# Mutations in a minibinder against a MEKHLA domain-containing protein

The starting design is a helical minibinder of 67 residues, set against a MEKHLA domain-containing protein from Pseudomonadota. All structures and binding effects described here are computed predictions, not laboratory measurements.

Target sequence: MADPVPAQYFEEETAARIALIADSFERLLRRPLVPHGEDMVTALWEAPCAIVAHGIEADPVFFFGNRVALAAFECDAAGFTTMPSRLSAEEMLRDERQSLLDRVTRDDFINDYGGMRVSATGRRFRIDDAVVWNLIDAQGARHGQAATFTV

Starting binder: RELTLEEIMEREEYRPFAEFLQARGPFFLKNLDPELRERFVENALELLPEEDREAAERAIREWVAEQ

Co-folded model of the target and the binder:
């Protein structure tokens, strides 16, 4: 039985932020992140790869993690969306992660990235085939960054 | 003899353990069910030298229970 989409993701403001994940990906990478014509929140939730996104705060917090991502991080949506995204990396690797995110901020996206991440319980796991991109609306305003990857 | 968390947290060579408990615990433990809290404890102990784990275990479990 598939886990249902967390109700919090359907709140109007949140759902709009989540839709920007797919819209920005398609605009920047020139291919769809998920099949067209679906409820975007549900499509991202059910995608076979992990998908995560954080906002633009000084210490960014995740605002979305799909089913695959939540399983890998050992979180539910409520917990994951209170998590500063820097805590997804081991302390010794956080500067390296930040350098990657700074390059993404400058260059709009990167692909073919991999590395180590840390779950809520401290379990280490590797991510592969990562694509990281800026969340940019139609007016050019930034809303955060997102990633998709294999676990 | 058992170790206190203060004794462990003061040693620089245990910094990864200290960060694991202090920086991460308050963010995650309240949202973890008991099975996941047990995994958290196990992973914290893995950050200590093997010879110190038994001596530290009670202090760690008590700290986690307070979160």
């Amino acid at each position: 039985m598939a886990d249902p989409v967390p109700a919090q993701y359907f709140e109007e403001e949140t759902a709009a932020r989540i839709a920007l994940i797919a819209d920005s990906f398609e605009r920047l990478l020139r291919r769809p992140l998920v099949p067209h014509g679906e409820d975007m929140v549900t499509a991202l939730w059910e995608a076979p790869c992990a998908i995560v996104a954080h906002g633009i705060e000084a210490d960014p917090v995740f605002f979305f993690g799909n089913r695959v991502a939540l399983a890998a991080f050992e979180c539910d949506a409520a917990g994951f969306t209170t998590m500063p995204s820097r805590l997804s990396a081991e302390e010794m690797l956080r500067d390296e992660r930040q350098s990657l995110l700074d390059r993404v901020t400058r260059d709009d996206f990167i692909n073919d990235y991999g590395g180590m991440r840390v779950s809520a319980t401290g379990r280490r796991f590797r991510i592969d085939d990562a694509v990281v991109w800026n969340l940019i609306d139609a007016q050019g305003a930034r809303h955060g960054q997102a990633a998709t990857f294999t676990v | 003899r058992e170790l206190t968390l203060e004794e462990i947290m003061e040693r620089e060579e245990y910094r990864p353990f200290a960060e694991f408990l202090q920086a991460r615990g308050p963010f995650f433990l309240k949202n973890l069910d008991p099975e996941l809290r047990e995994r958290f404890v196990e992973n914290a102990l893995e950050l200590l030298p093997e010879e110190d784990r038994e001596a530290a275990e009670r202090a760690i479990r008590e700290w986690v229970a307070e979160q």

The binder sits on the target through its second and third helices. On helix 2, F27 and F28 cover a nonpolar patch formed by target M83, P84, L87 and A120, while R15 and E19 form salt bridges with target E91 and R94, respectively. On helix 3, L36, R39, F40 and N43 surround target T121, and R39 pairs with target E74.

Each trial mutates the best design so far, called the parent, and is compared with it.

## Trial 1: E10R, F28R and L32M

Binder E10 has no persistent target contact, F28 rests on target M83, L87 and A120, and L32 grazes target E74, A120 and T121. In this variant, the predicted interaction is greatly weakened, and no reliable pose emerges. Placing a charged arginine on the nonpolar patch is a plausible cause, but the mutations are not tested separately. None is kept.

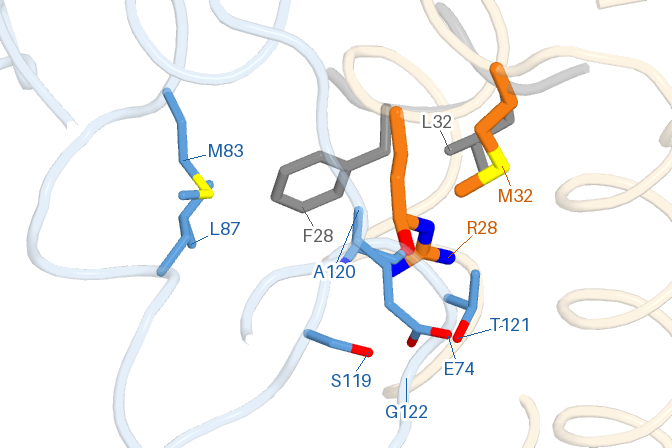
F28R and L32M near target M83, L87, A120 and T121, with old side chains in gray, new ones in orange and target residues in blue. Dashes in these pictures mark polar contacts in a single prediction; some don't hold up in repeat predictions, and the text doesn't count them.

## Trial 2: E2P

E2 lies in the binder's N-terminal loop, with no lasting target contact. The predicted binding verdict is much worse, and the mutation is dropped. The binder cannot be placed with confidence, a result the contacts do not explain.

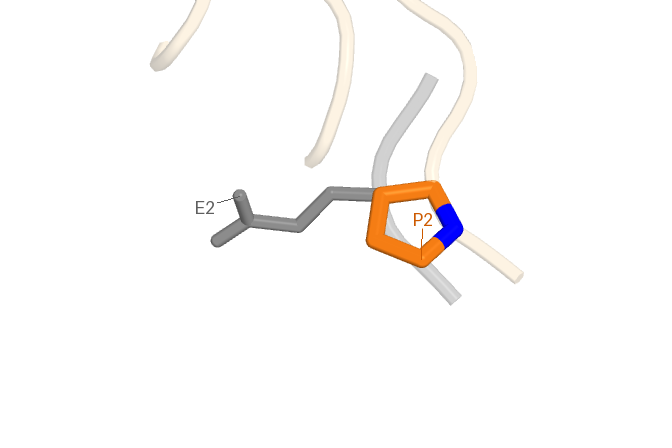
E2P laid onto the parent's pose, with no target residue close enough to draw.

## Trial 3: L36K

L36, on binder helix 3, lies against target T121. The L36K mutant looks like an improvement in predicted binding and becomes the parent. K36 retains the contact. Its long aliphatic stem can probably stand in for leucine while its charge suits the nearby target E74, although no salt bridge appears.

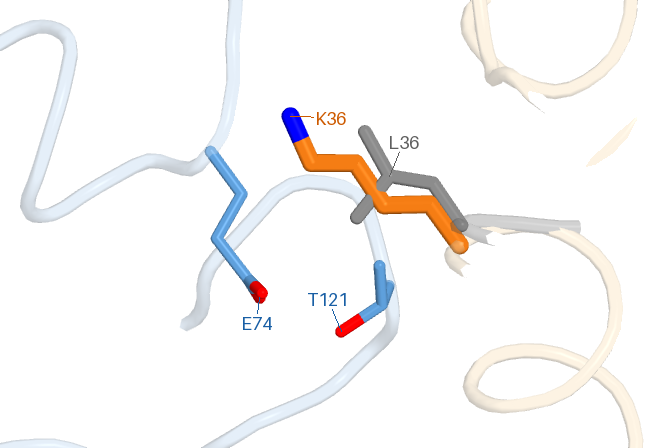
L36K beside target E74 and T121.

## Trial 4: F40N

F40, a turn further along helix 3, also leans on target T121. Following F40N, the binder is expected to bind far less tightly, so F40 stays. No dependable pose is found, suggesting that a small polar amide cannot replace the ring's broad nonpolar surface.

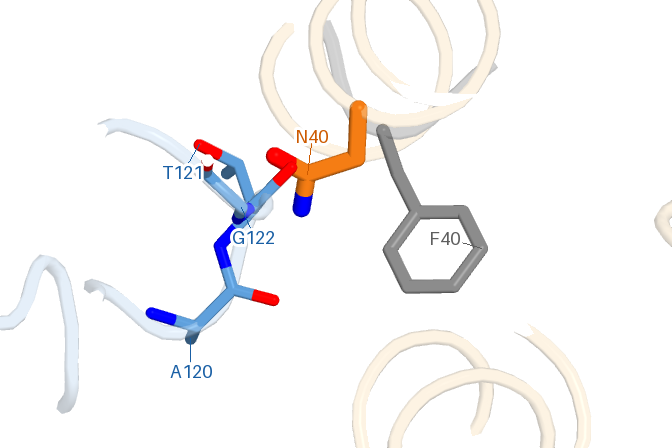
F40N laid onto the parent's pose, near target A120, T121 and G122.

## Trial 5: R24F

Binder R24 hydrogen-bonds to the backbone of target L87 and S119, touches target V118 and lies near the like-charged target R94. In the R24F variant, the modelled interaction is severely weakened, and the parent stands. The pose becomes uncertain. Phenylalanine removes the charge repulsion but offers the target backbone no hydrogen bond, which probably matters more.

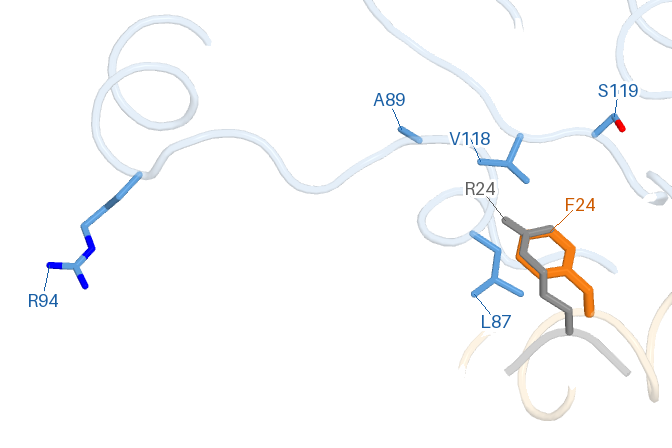
R24F among target L87, A89, R94, V118 and S119.

## Trial 6: N43Q

Binder N43 hydrogen-bonds to the backbone of target T121 and contacts target G122. For N43Q, the computed verdict is worse binding, and asparagine is retained. Q43 still touches target G122 but loses the hydrogen bond, probably because the extra methylene carries the amide out of position.

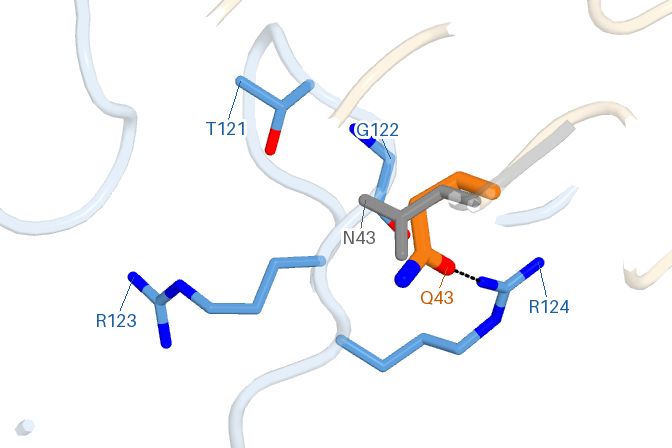
N43Q beside target T121, G122, R123 and R124.

## Trial 7: K36N

The parent's K36 rests on target T121. The K36N mutant looks like a step backward in predicted binding and is set aside. N36 keeps that contact and binder N43 gains a hydrogen bond to the same threonine, but binder L32 loses touch with it. Lysine's length or charge may be what asparagine lacks.

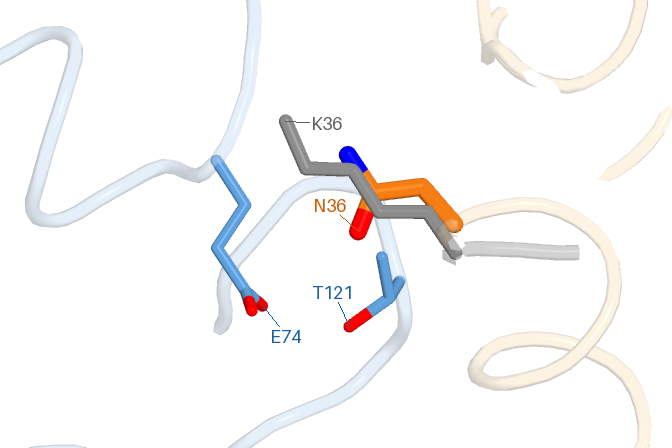
K36N near target E74 and T121.

## Trial 8: P16E, F20L and R24H

All three sites lie on binder helix 2. P16 has no regular target contact, F20 lies over target G122, and R24 bonds to the backbone of target L87 and S119. Following these mutations, the binder is predicted to bind more tightly, and all three pass into the new parent.

H24 touches target V118 and hydrogen-bonds to the backbone of target S119 and A120. L20 only brushes target G122 and R124, and E16 sits near the like-charged target E90. Elsewhere, binder F27 gains target M83, L32 gains target A120 and N43 adds a hydrogen bond to target T121, while F28 leaves target L87. Histidine may help by keeping backbone bonds, which phenylalanine cannot, without arginine's repulsion from target R94. No single mutation can be credited, however.

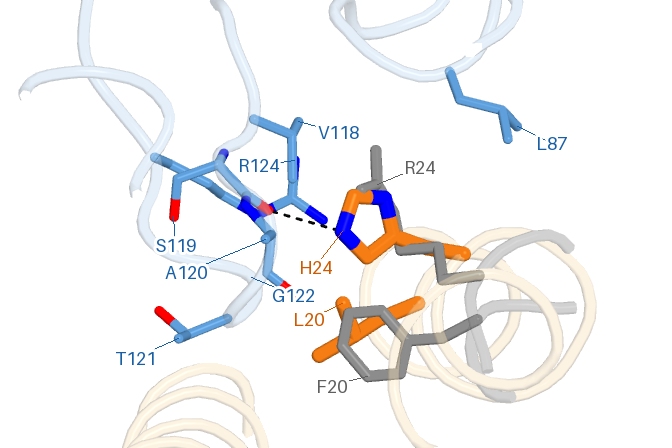
R24H and F20L among target L87, V118, S119, A120, G122 and R124.

## Trial 9: E2P

E2P is now applied to the new parent, where E2 still has no stable target contact. In this variant, the predicted interaction is sharply weakened, and E2 is kept. P2 makes no lasting contact either, yet binder F27 loses target M83 and P84, and binder R39 approaches the like-charged target R123. The contacts do not reveal how this distant mutation acts.

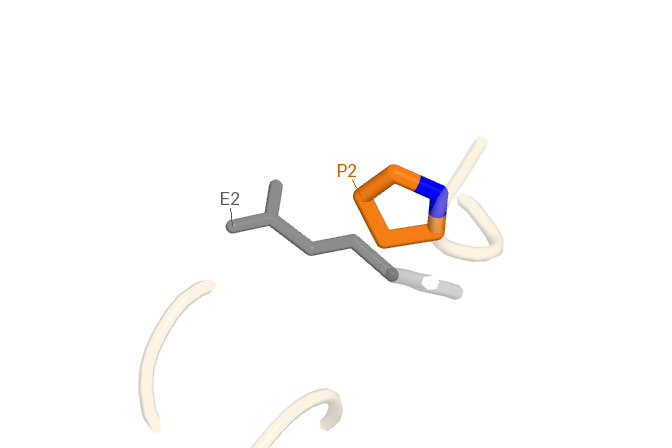
E2P with the parent laid onto the new pose and no target residue near enough to draw.

## Trial 10: F27Y, K36G and N43Q

Binder F27 covers target M83, P84 and L87, while K36 touches target T121 and N43 hydrogen-bonds to it. The predicted verdict on the combination is far worse binding, with no credible pose, and it is discarded. N43Q was already unfavorable alone. Glycine may also loosen helix 3, and tyrosine brings a hydroxyl to a nonpolar patch, but their shares are unknown.

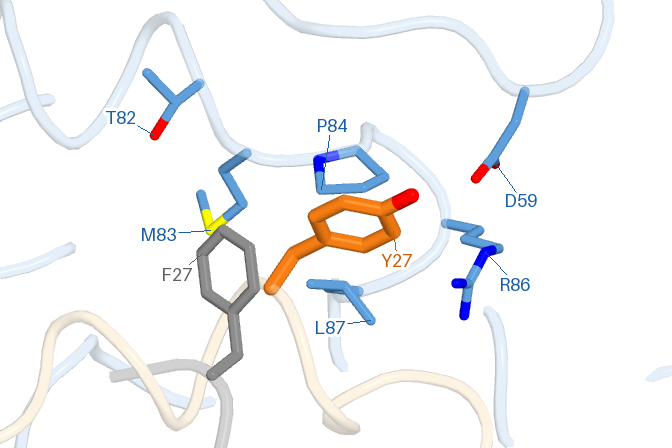
F27Y near target D59, T82, M83, P84, R86 and L87.

## Trial 11: F27A

This trial changes only binder F27, the ring over target M83, P84 and L87. The mutant looks like a setback for computed binding and is not adopted. A27 makes no consistent contact, the pose shifts, and binder L32 and N43 each lose an interaction with target T121. A methyl group is probably too small to anchor helix 2 on the patch.

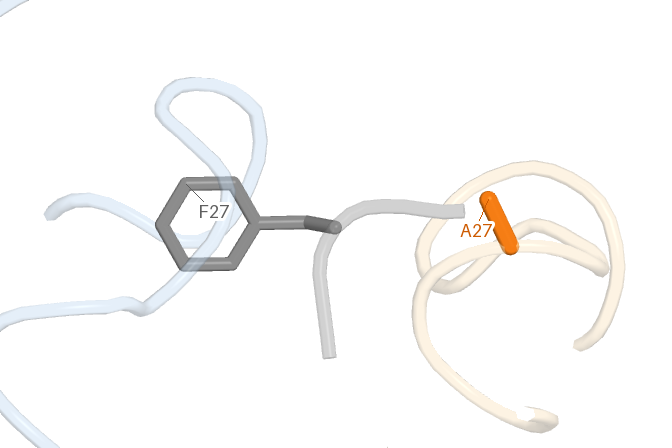
F27A with the parent laid onto the new pose and no target residue within drawing range.

## Trial 12: F40L

Binder F40 still sits against target T121. Following F40L, binding is expected to be much weaker, and the parent is unchanged. As with asparagine, no trustworthy pose results. Since leucine is nonpolar, the site appears to need the ring's size or flat shape as well as its hydrophobicity.

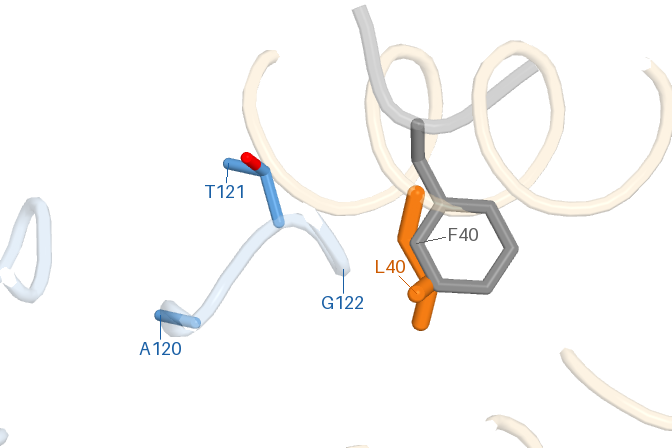
F40L beside target A120, T121 and G122.

## Trial 13: F27Q, F28Y and L47M

Binder F27 contacts target M83, P84 and L87, F28 contacts target M83 and A120, and L47, on helix 3, contacts target R124. In this variant, the modelled interaction is weakened, and none of the mutations is retained. Q27 has no persistent contact, Y28 trades its packing for a hydrogen bond to the target A120 backbone, and M47 stays on target R124. Uncovering the nonpolar patch is a likely cause, consistent with F27A, though it is not isolated here.

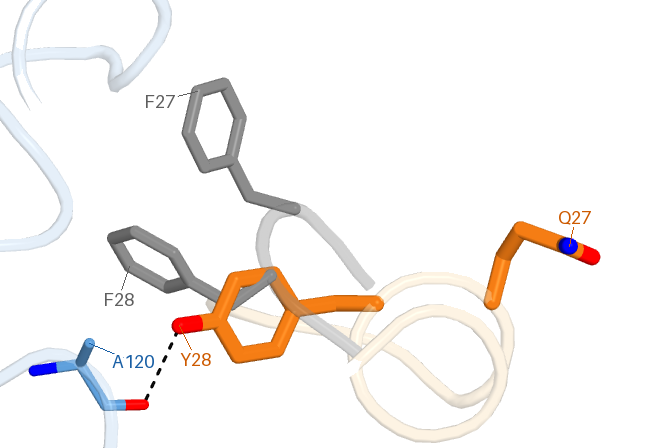
F28Y and F27Q near target A120, with the parent laid onto the new pose.

## Trial 14: N43L

In the parent, N43 hydrogen-bonds to target T121, including its backbone, and lies against target G122 and R123. The computed verdict on N43L is far worse binding, so N43 remains. The binder has no well-defined pose. Leucine is similar in size but cannot make those bonds, which, together with N43Q, suggests a need for a precisely placed polar group.

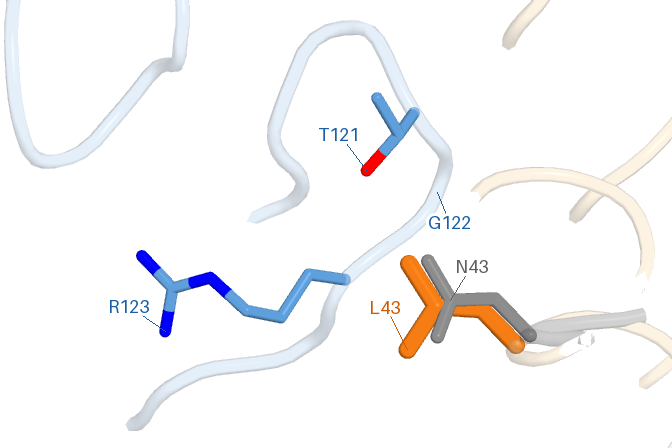
N43L laid onto the parent's pose, near target T121, G122 and R123.

## Trial 15: F40Y

F40Y adds a hydroxyl to the binder ring resting on target T121. The mutant looks like a step down in predicted binding and is not carried forward. Y40 touches target V118, A120, T121 and G122 and forms a backbone-to-backbone hydrogen bond with that threonine. However, the pose shifts, binder H24 loses its bond to target S119, and binder F27 leaves target M83. Accommodating the hydroxyl seems to cost more elsewhere than it gains locally.

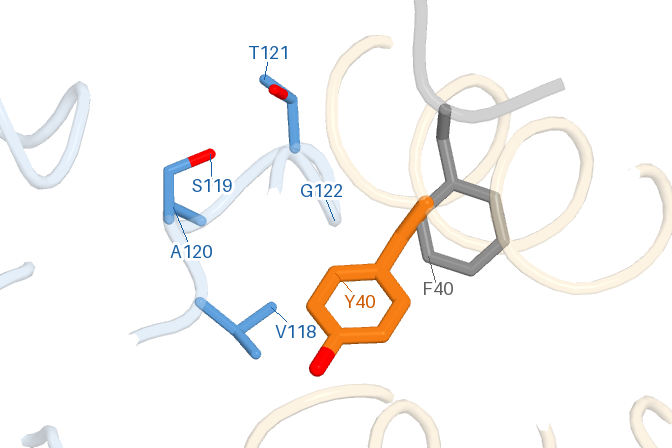
F40Y beside target V118, S119, A120, T121 and G122.

## Trial 16: L47W

Binder L47 contacts only target R124. Following L47W, the binder is predicted to bind more tightly, and the mutation is kept. W47 spans target E90, V118 and R124 and hydrogen-bonds to the backbone of target G122. Binder H24 loses its bond to target S119 but gains packing on target L87, and binder F40 reaches target G122. The indole probably succeeds by combining a broad surface with an NH donor, both of which leucine and methionine lack.

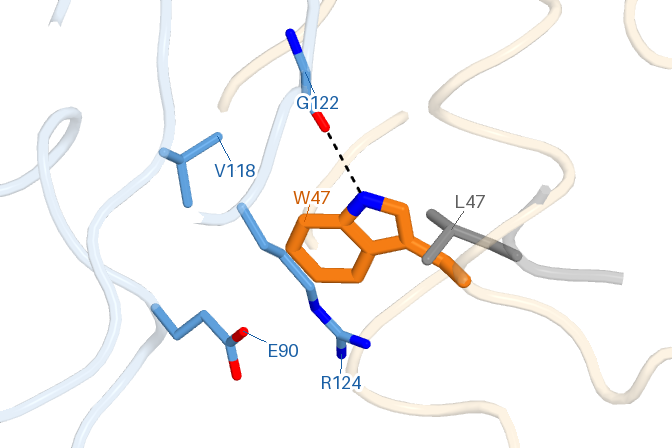
L47W among target E90, V118, G122 and R124.

## The best design

The best design carries P16E, F20L, R24H, L36K and L47W. It is predicted to bind far better than the starting design, with a confidently modelled interface.

Final binder: RELTLEEIMEREEYREFAELLQAHGPFFLKNLDPEKRERFVENALEWLPEEDREAAERAIREWVAEQ

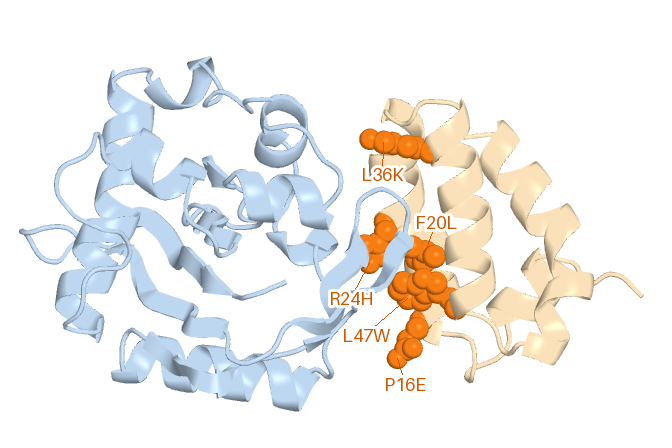
The final complex, with the target in pale blue, the binder in pale orange and the mutated side chains as orange spheres.

## What the target wants from a binder

The predictions favor nonpolar cover for target M83, P84, L87 and A120, supplied by phenylalanines at binder positions 27 and 28. Around target T121 and G122, they favor phenylalanine at binder 40, asparagine at 43 and lysine at 36, beside the salt bridge from binder R39 to target E74.

They also favor rings that can hydrogen-bond to the target backbone: tryptophan at binder 47 and histidine at 24. The histidine's support comes only in combination with L20 and E16, the latter pairing with target R124 in the final model.

The changes to avoid, on these predictions, are shrinking binder F27, replacing F40 even with leucine or tyrosine, lengthening N43 or making it nonpolar, removing hydrogen bonding at 24, and placing proline at 2. Polar or charged replacements at binder 27 and 28 are also suspect, though they are tested only alongside other mutations.